The target is a bacterial nitrite transporter.

Target sequence: MIDHNKYLAGRYLEGGRVWPFVDCYGLVLEVRRDLGLPDWPEWADIRAGDGSMVEVAGKWFPTLTPCEPEEGALIALYQGSEMRHVGVVVRCGASLEAMEITQKQRTICLPLHRLKRRFVRVEYYK

Starting minibinder sequence: QNFNKTLAQYAAMTEEEFEELIEEIAEEIVRRLRRNGPSEERTEEIVAQSRELAEEFAEELRQ

This is the structural model for those sequences.
Amino acid sequence: MIDHNKYLAGRYLEGGRVWPFVDCYGLVLEVRRDLGLPDWPEWADIRAGDGSMVEVAGKWFPTLTPCEPEEGALIALYQGSEMRHVGVVVRCGASLEAMEITQKQRTICLPLHRLKRRFVRVEYYK
Amino acid sequence: QNFNKTLAQYAAMTEEEFEELIEEIAEEIVRRLRRNGPSEERTEEIVAQSRELAEEFAEELRQ
């Protein structure tokens, strides 16, 4: 079981992969590590804002397994045809929620159904 | 490397302990980026940004 209080210490750092300084994908990796899930590639040379994240996602996501929401799953978040952000599914009590970190916000959790207010398409991968 | 602290645990650290931890984080950033990572120039940029972020974090903890 992960300690949600740890993730409150997260601070957004583009390209960050070492807790507590992570970007959106770095958070996914950290939660996966805390859950004991297999390591995923770090993709340490990508940036969220220059198109490299979209390019890597286009090449890499097809190697993953699409799924329904489950603890530890990557959440791919799209605006229009492009993936703009990623998050990770976490368990909060009896519910599954989305955990994400952004440059403007620190770590937040929200109910999965609220993602559609901000993003037109939401996909889950494992 | 015990980076898995809560905010309360970070706030309880002495300034010396915090600075030492930030250096350990910087060293780990270098190690991870060396394996599969970007240029040395990009690595140095990420490390520098982590130190700036750590200063902001320290100021927040003192509130």

All structures and outcomes are computed rather than measured, with each effect on binding judged from how a structure prediction model scores the interface.

## Round 1

With E45D and L53F in helix 3, the binder is far inferior by the score to the starting design, which remains the template for further edits. Originally, Glu45 forms a salt bridge with target Arg47, and Leu53 rests against target Arg11, Leu13 and Phe21. The variant cannot be placed reliably, so its contacts offer no explanation.

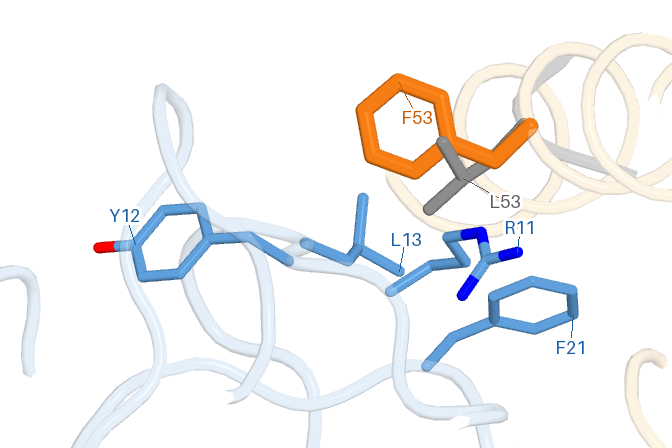
L53F beside target Arg11, Tyr12, Leu13 and Phe21, with the old side chain gray, the new one orange and target residues blue. Here and below, any dashes link polar atoms that lie close in one sampled model; the text goes by what most predictions agree on, which may be fewer bonds.

## Round 2

R32E in helix 2 and F57G in helix 3 are together far inferior and are dropped. Arg32 pairs with target Glu42, and Phe57 covers target Arg11 and Phe21. No dependable binding geometry emerges, though repulsion from Glu42 and a helix loosened by glycine are plausible causes.

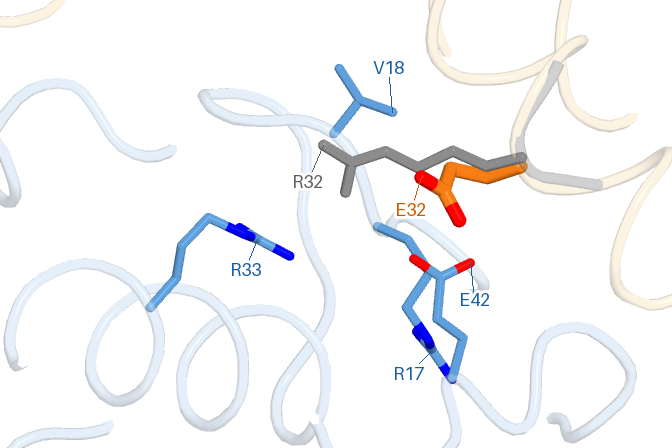
R32E, overlaid on the template's pose, with target Arg17, Val18, Arg33 and Glu42.

## Round 3

I29Q in helix 2 with A58G in helix 3 is superior by the score and becomes the template. Gln29 keeps isoleucine's contact with target Val18 and adds hydrogen bonds to the target backbone at Arg17, Val18 and Phe21. Binder position 58 has no lasting contact either way, so the new amide is the likelier contributor, although it is not tested alone.

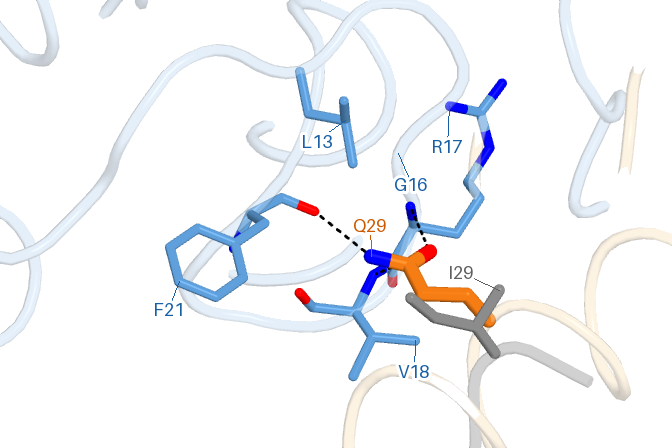
I29Q among target Leu13, Gly16, Arg17, Val18 and Phe21.

## Round 4

The loop edits N2R and P38V, with S50A in helix 3, prove far superior, and all carry forward. Ala50 settles against target Leu13, which serine only grazed, plausibly a better nonpolar match. Val38 loosens proline's contact with target Asp45, and Arg2 has no steady partner. Elsewhere, binder Arg35 and Asn36 engage target Glu42. No single edit can take the credit.

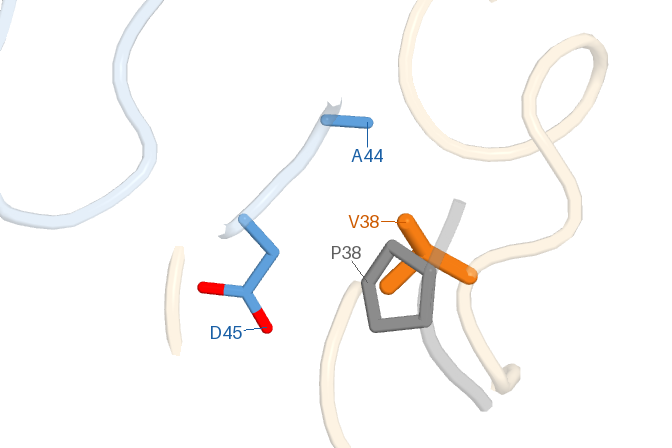
P38V near target Ala44 and Asp45.

## Round 5

Combining N4W in the N-terminal loop with L53W gives a far inferior design, which is discarded. Trp4 still touches target Lys6 but lacks asparagine's hydrogen bond. Trp53 keeps target Leu13 while trading Arg11 and Phe21 for Tyr12, suggesting that the ring fits leucine's space poorly.

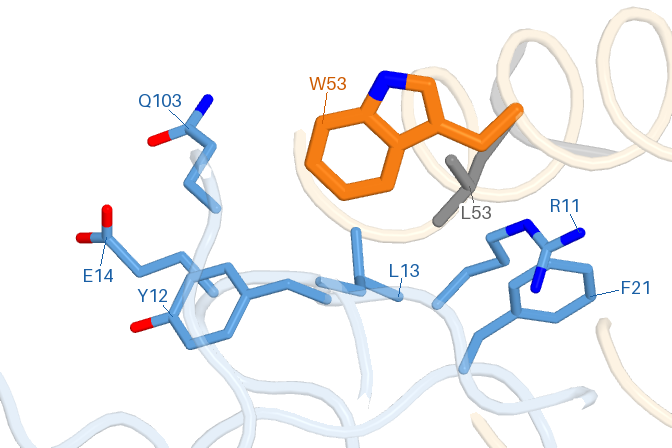
L53W with target residues including Arg11, Tyr12, Leu13 and Phe21.

## Round 6

R42E and Q49K, both in helix 3, leave the score about level, and the template stands. Arg42 forms salt bridges with target Glu14 and Asp45, whereas Glu42 pairs with target Arg47, so this mixed patch appears to accept either charge. Lys49, like glutamine, only brushes target Leu13.

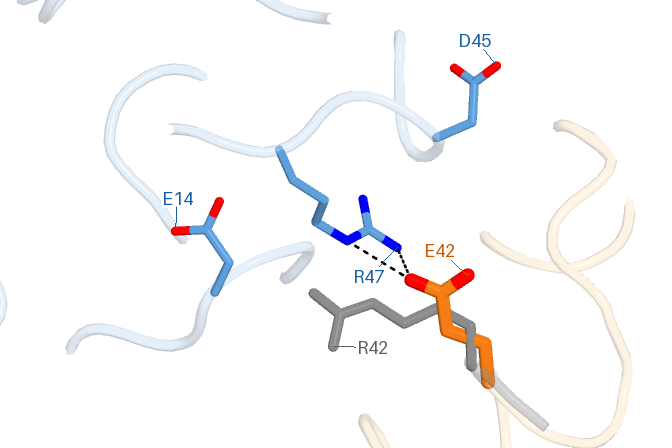
R42E facing target Glu14, Asp45 and Arg47.

## Round 7

K5Y in the N-terminal loop and F57L are superior by the score and enter the template. Tyr5, like lysine, skims target Lys6 and Ala9, while Leu57 has less contact than phenylalanine with target Arg11 and Phe21. These contacts do not explain the gain. Binder Arg2 may contribute, since it now pairs with target Glu30 and lies against Arg33.

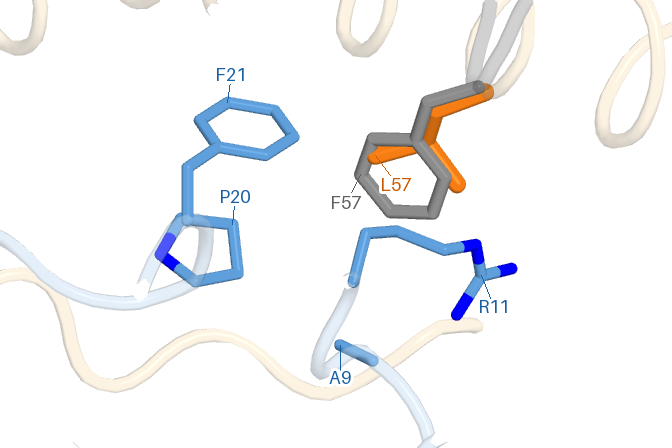
F57L near target Ala9, Arg11, Pro20 and Phe21.

## Round 8

L7W in helix 1 and I22W in helix 2 make the design far inferior, and neither is kept. Leu7 touches target Leu8 and Ala9, but Trp7 retains only Ala9. Trp22 loses isoleucine's contact with target Phe21. One or both sites probably lack room for tryptophan.

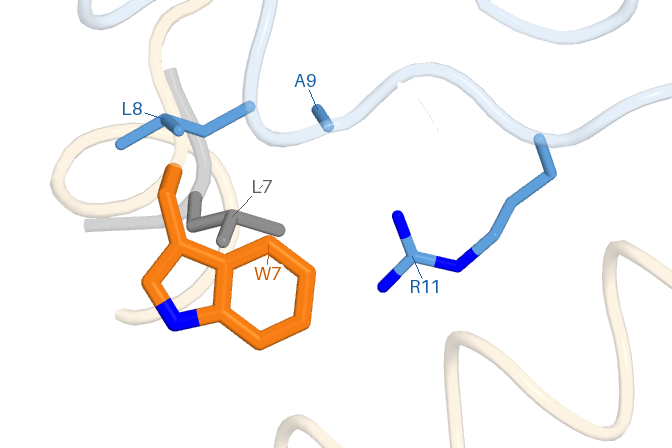
L7W beside target Leu8, Ala9 and Arg11.

## Round 9

F3L in the N-terminal loop plus I25Y in helix 2 is far inferior by the score and is set aside. Leu3 hardly reaches target Val18, on which phenylalanine rests. Tyr25 adds target Trp19 and Pro20 to isoleucine's partners, Val18 and Phe21, yet binder Arg2 loses target Glu30 and Arg33. The wider contact may come at the cost of displacing the loop.

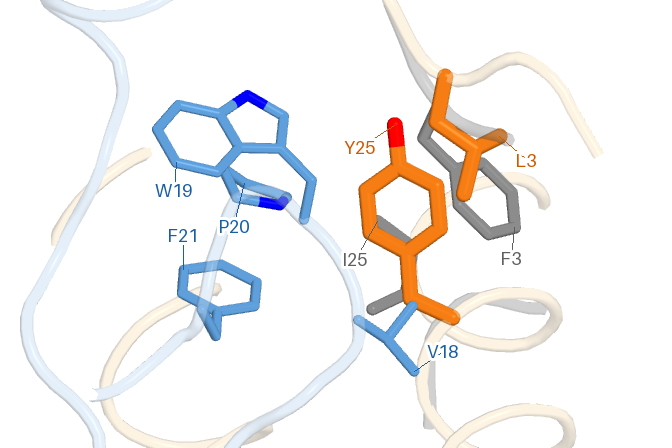
I25Y and F3L around target Val18, Trp19, Pro20 and Phe21.

## Round 10

With R2H and Q49R, the design is comparable to the template and does not replace it. His2 stays against target Arg33 but lacks arginine's salt bridges to Glu30 and Asp34, while Arg49 makes fuller contact with target Leu13. Either the changes offset each other or those bridges matter little.

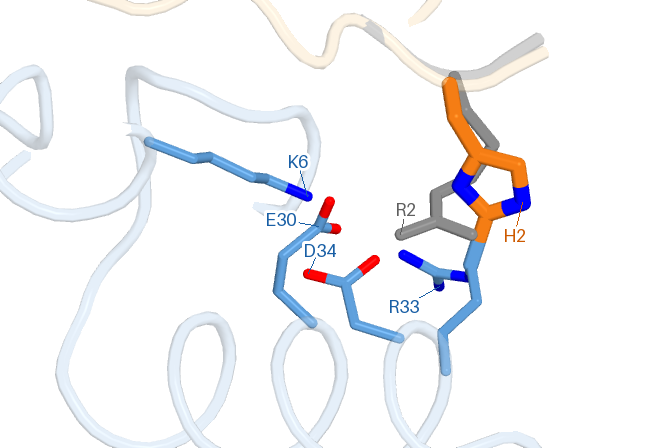
R2H near target Lys6, Glu30, Arg33 and Asp34.

## Round 11

L7E and L53Q are inferior by the score, so the template holds. Glu7 keeps target Leu8 and Ala9 and adds a salt bridge to Arg11. Gln53 retains target Phe21 but loses Arg11 and Leu13. The new charge pair apparently cannot make up for the leucines' nonpolar surface.

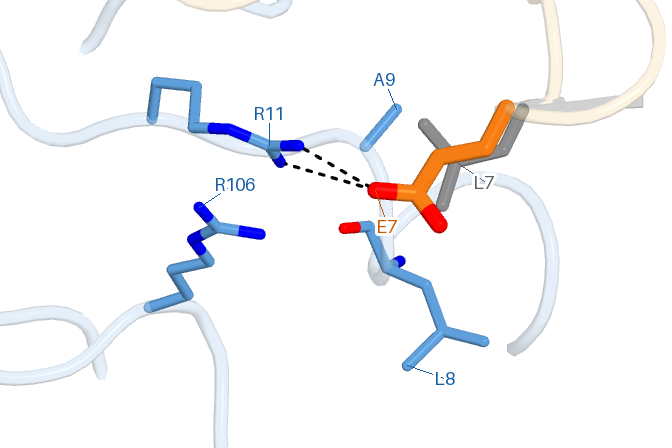
L7E with target Leu8, Ala9, Arg11 and Arg106.

## Round 12

The pairing of I22T and Q29L is inferior and is not adopted. The shorter Thr22 loses target Phe21. Leu29 still meets target Val18, but its side chain cannot hydrogen-bond to the backbone, consistent with a role for glutamine's amide.

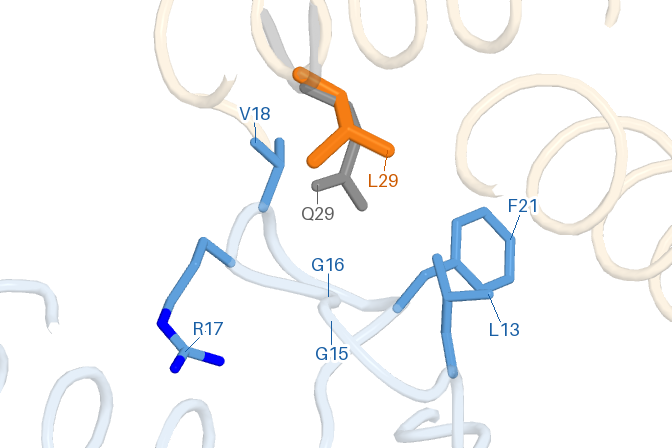
Q29L beside target residues including Arg17, Val18 and Phe21.

## Round 13

R32W, together with E60Q in helix 3, scores on a par with the template, which stays. Trp32 lies against target Arg17, Glu42 and Ala44, replacing arginine's hydrogen bond to the Arg17 backbone and salt bridge to Glu42. Gln60 turns salt bridges with target Arg11 and Arg106 into hydrogen bonds. Neither position seems to require a charge.

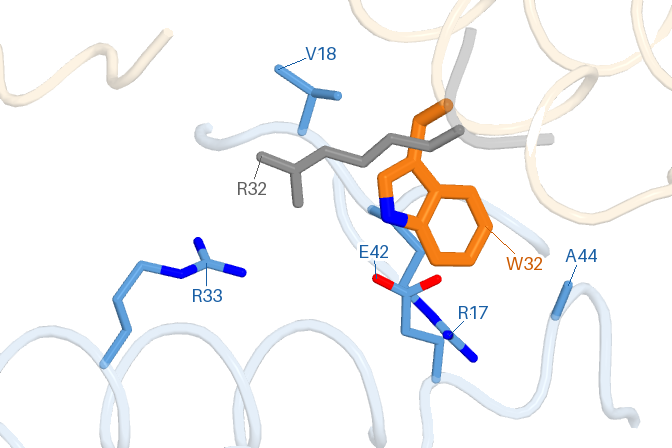
R32W among target Arg17, Val18, Arg33, Glu42 and Ala44.

## Round 14

The helix 2 edits E20R and N36A leave the score essentially unchanged and are not retained. Binder position 20 has no steady contact before or after. Ala36 gives up asparagine's hydrogen bond to target Glu42 and most contact with Ala44, so these interactions appear dispensable.

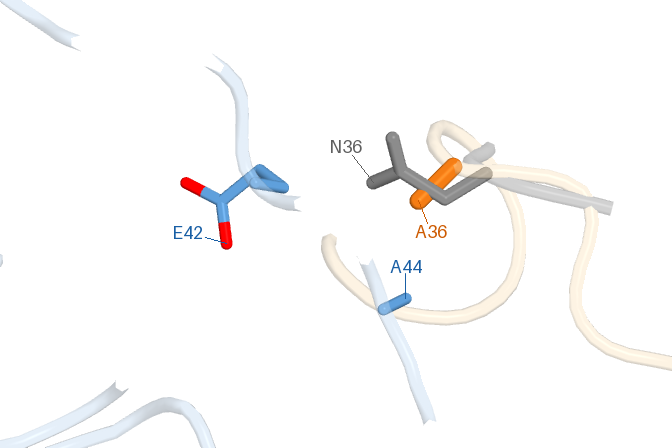
N36A near target Glu42 and Ala44.

## Round 15

F3I with V38F is inferior by the score and is dropped. Ile3 loses phenylalanine's hold on target Val18, while Phe38 presses on target Ala44 and Asp45, which valine only grazes. As in round 9, the result suggests a preference for the ring at binder position 3.

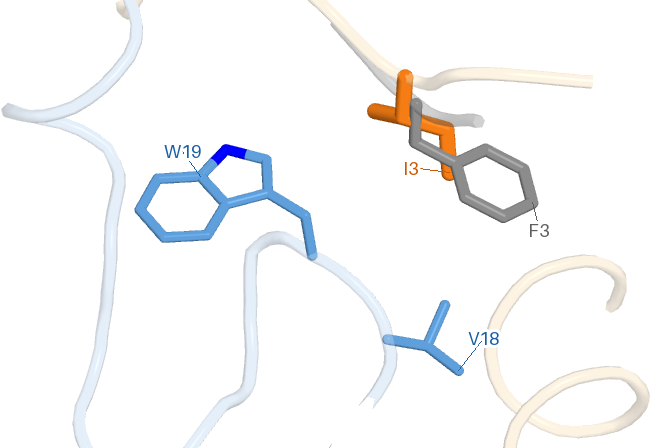
F3I beside target Val18 and Trp19.

## Round 16

Y10K in helix 1 and E28Q in helix 2 yield a far inferior design, leaving the template in place. Gln28 preserves glutamate's contact with target Val18, but Lys10 loses tyrosine's contact with target Ala9. Binder Phe3 and Thr6 also lose their packing, so Tyr10 may help seat the N-terminal region.

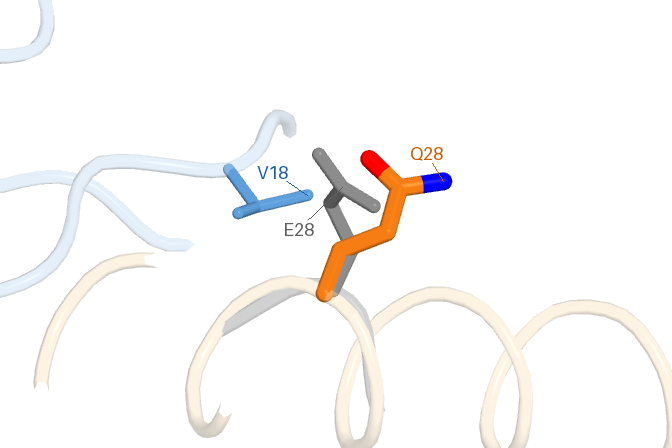
E28Q next to target Val18.

## Round 17

Q29F and L53W are far inferior by the score and are discarded. Phe29 touches target Gly16, Val18 and Phe21 without glutamine's hydrogen bonds. Trp53 bonds to the backbone of target Tyr12 but loses Arg11. Added bulk seems a poor substitute for the template's fit.

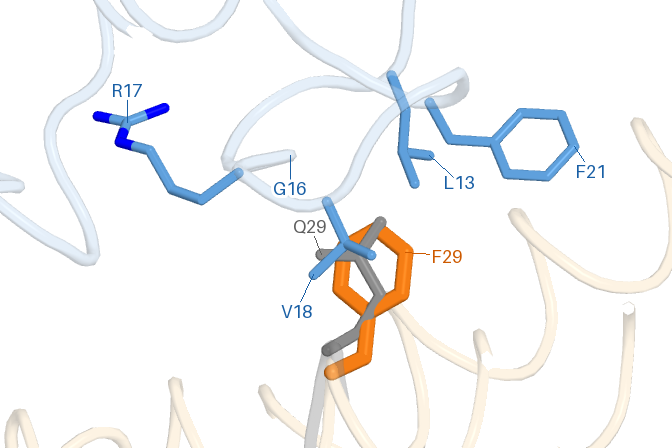
Q29F among target Leu13, Gly16, Arg17, Val18 and Phe21.

## Round 18

Together, R2G, Q29D and V38A are inferior, and the template is kept. Gly2 loses arginine's contacts, and Ala38 only brushes target Asp45. Asp29 touches target Val18 without bonding to the backbone, probably because aspartate is shorter than glutamine and lacks its hydrogen-bond donor.

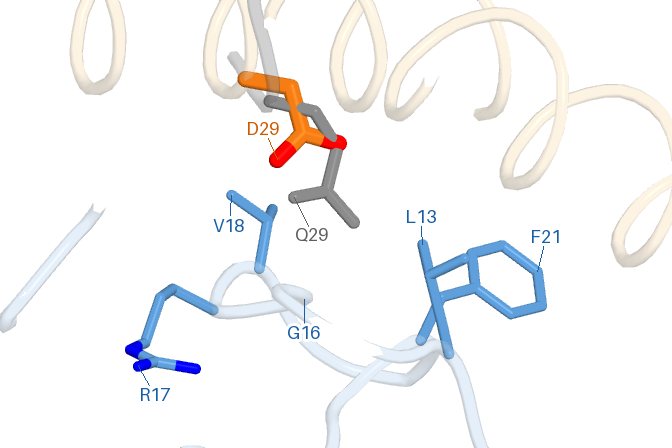
Q29D with target Leu13, Gly16, Arg17, Val18 and Phe21.

## What the predictions favor

The best design carries N2R, K5Y, I29Q, P38V, S50A, F57L and A58G. It is far superior to the start by the score, and its interface is predicted with confidence.

Final sequence: QRFNYTLAQYAAMTEEEFEELIEEIAEEQVRRLRRNGVSEERTEEIVAQARELAEELGEELRQ

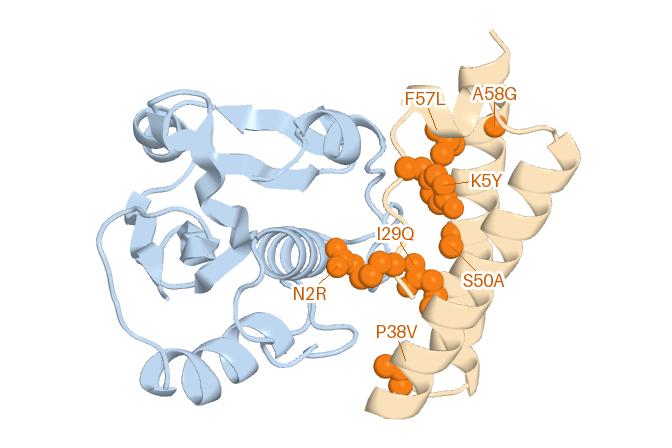
The final complex, with the target pale blue, the binder pale orange and side chains that differ from the start as orange spheres.

Because edits always come in combination, preferences at single positions are inferences. The predictions favor a binder that covers the target's nonpolar Leu13, Val18 and Phe21 while hydrogen-bonding to the adjacent backbone. Binder Gln29 supplies those bonds, and the medium-sized aliphatic Ile22, Ile25 and Leu53 supply packing. Near the binder's N-terminus, aromatic Phe3 suits target Val18, while Leu7 and Tyr10 suit the patch around target Ala9.

Peripheral polar positions are more permissive, with level scores for substitutions at binder positions 2, 32, 36, 42, 49 and 60. The predictions disfavor large rings at 7, 22, 25, 29 and 53, polar replacements at 7, 22 and 53, and loss of the amide at 29 or the rings at 3 and 10. An acid at 32 combined with glycine at 57 is also disfavored.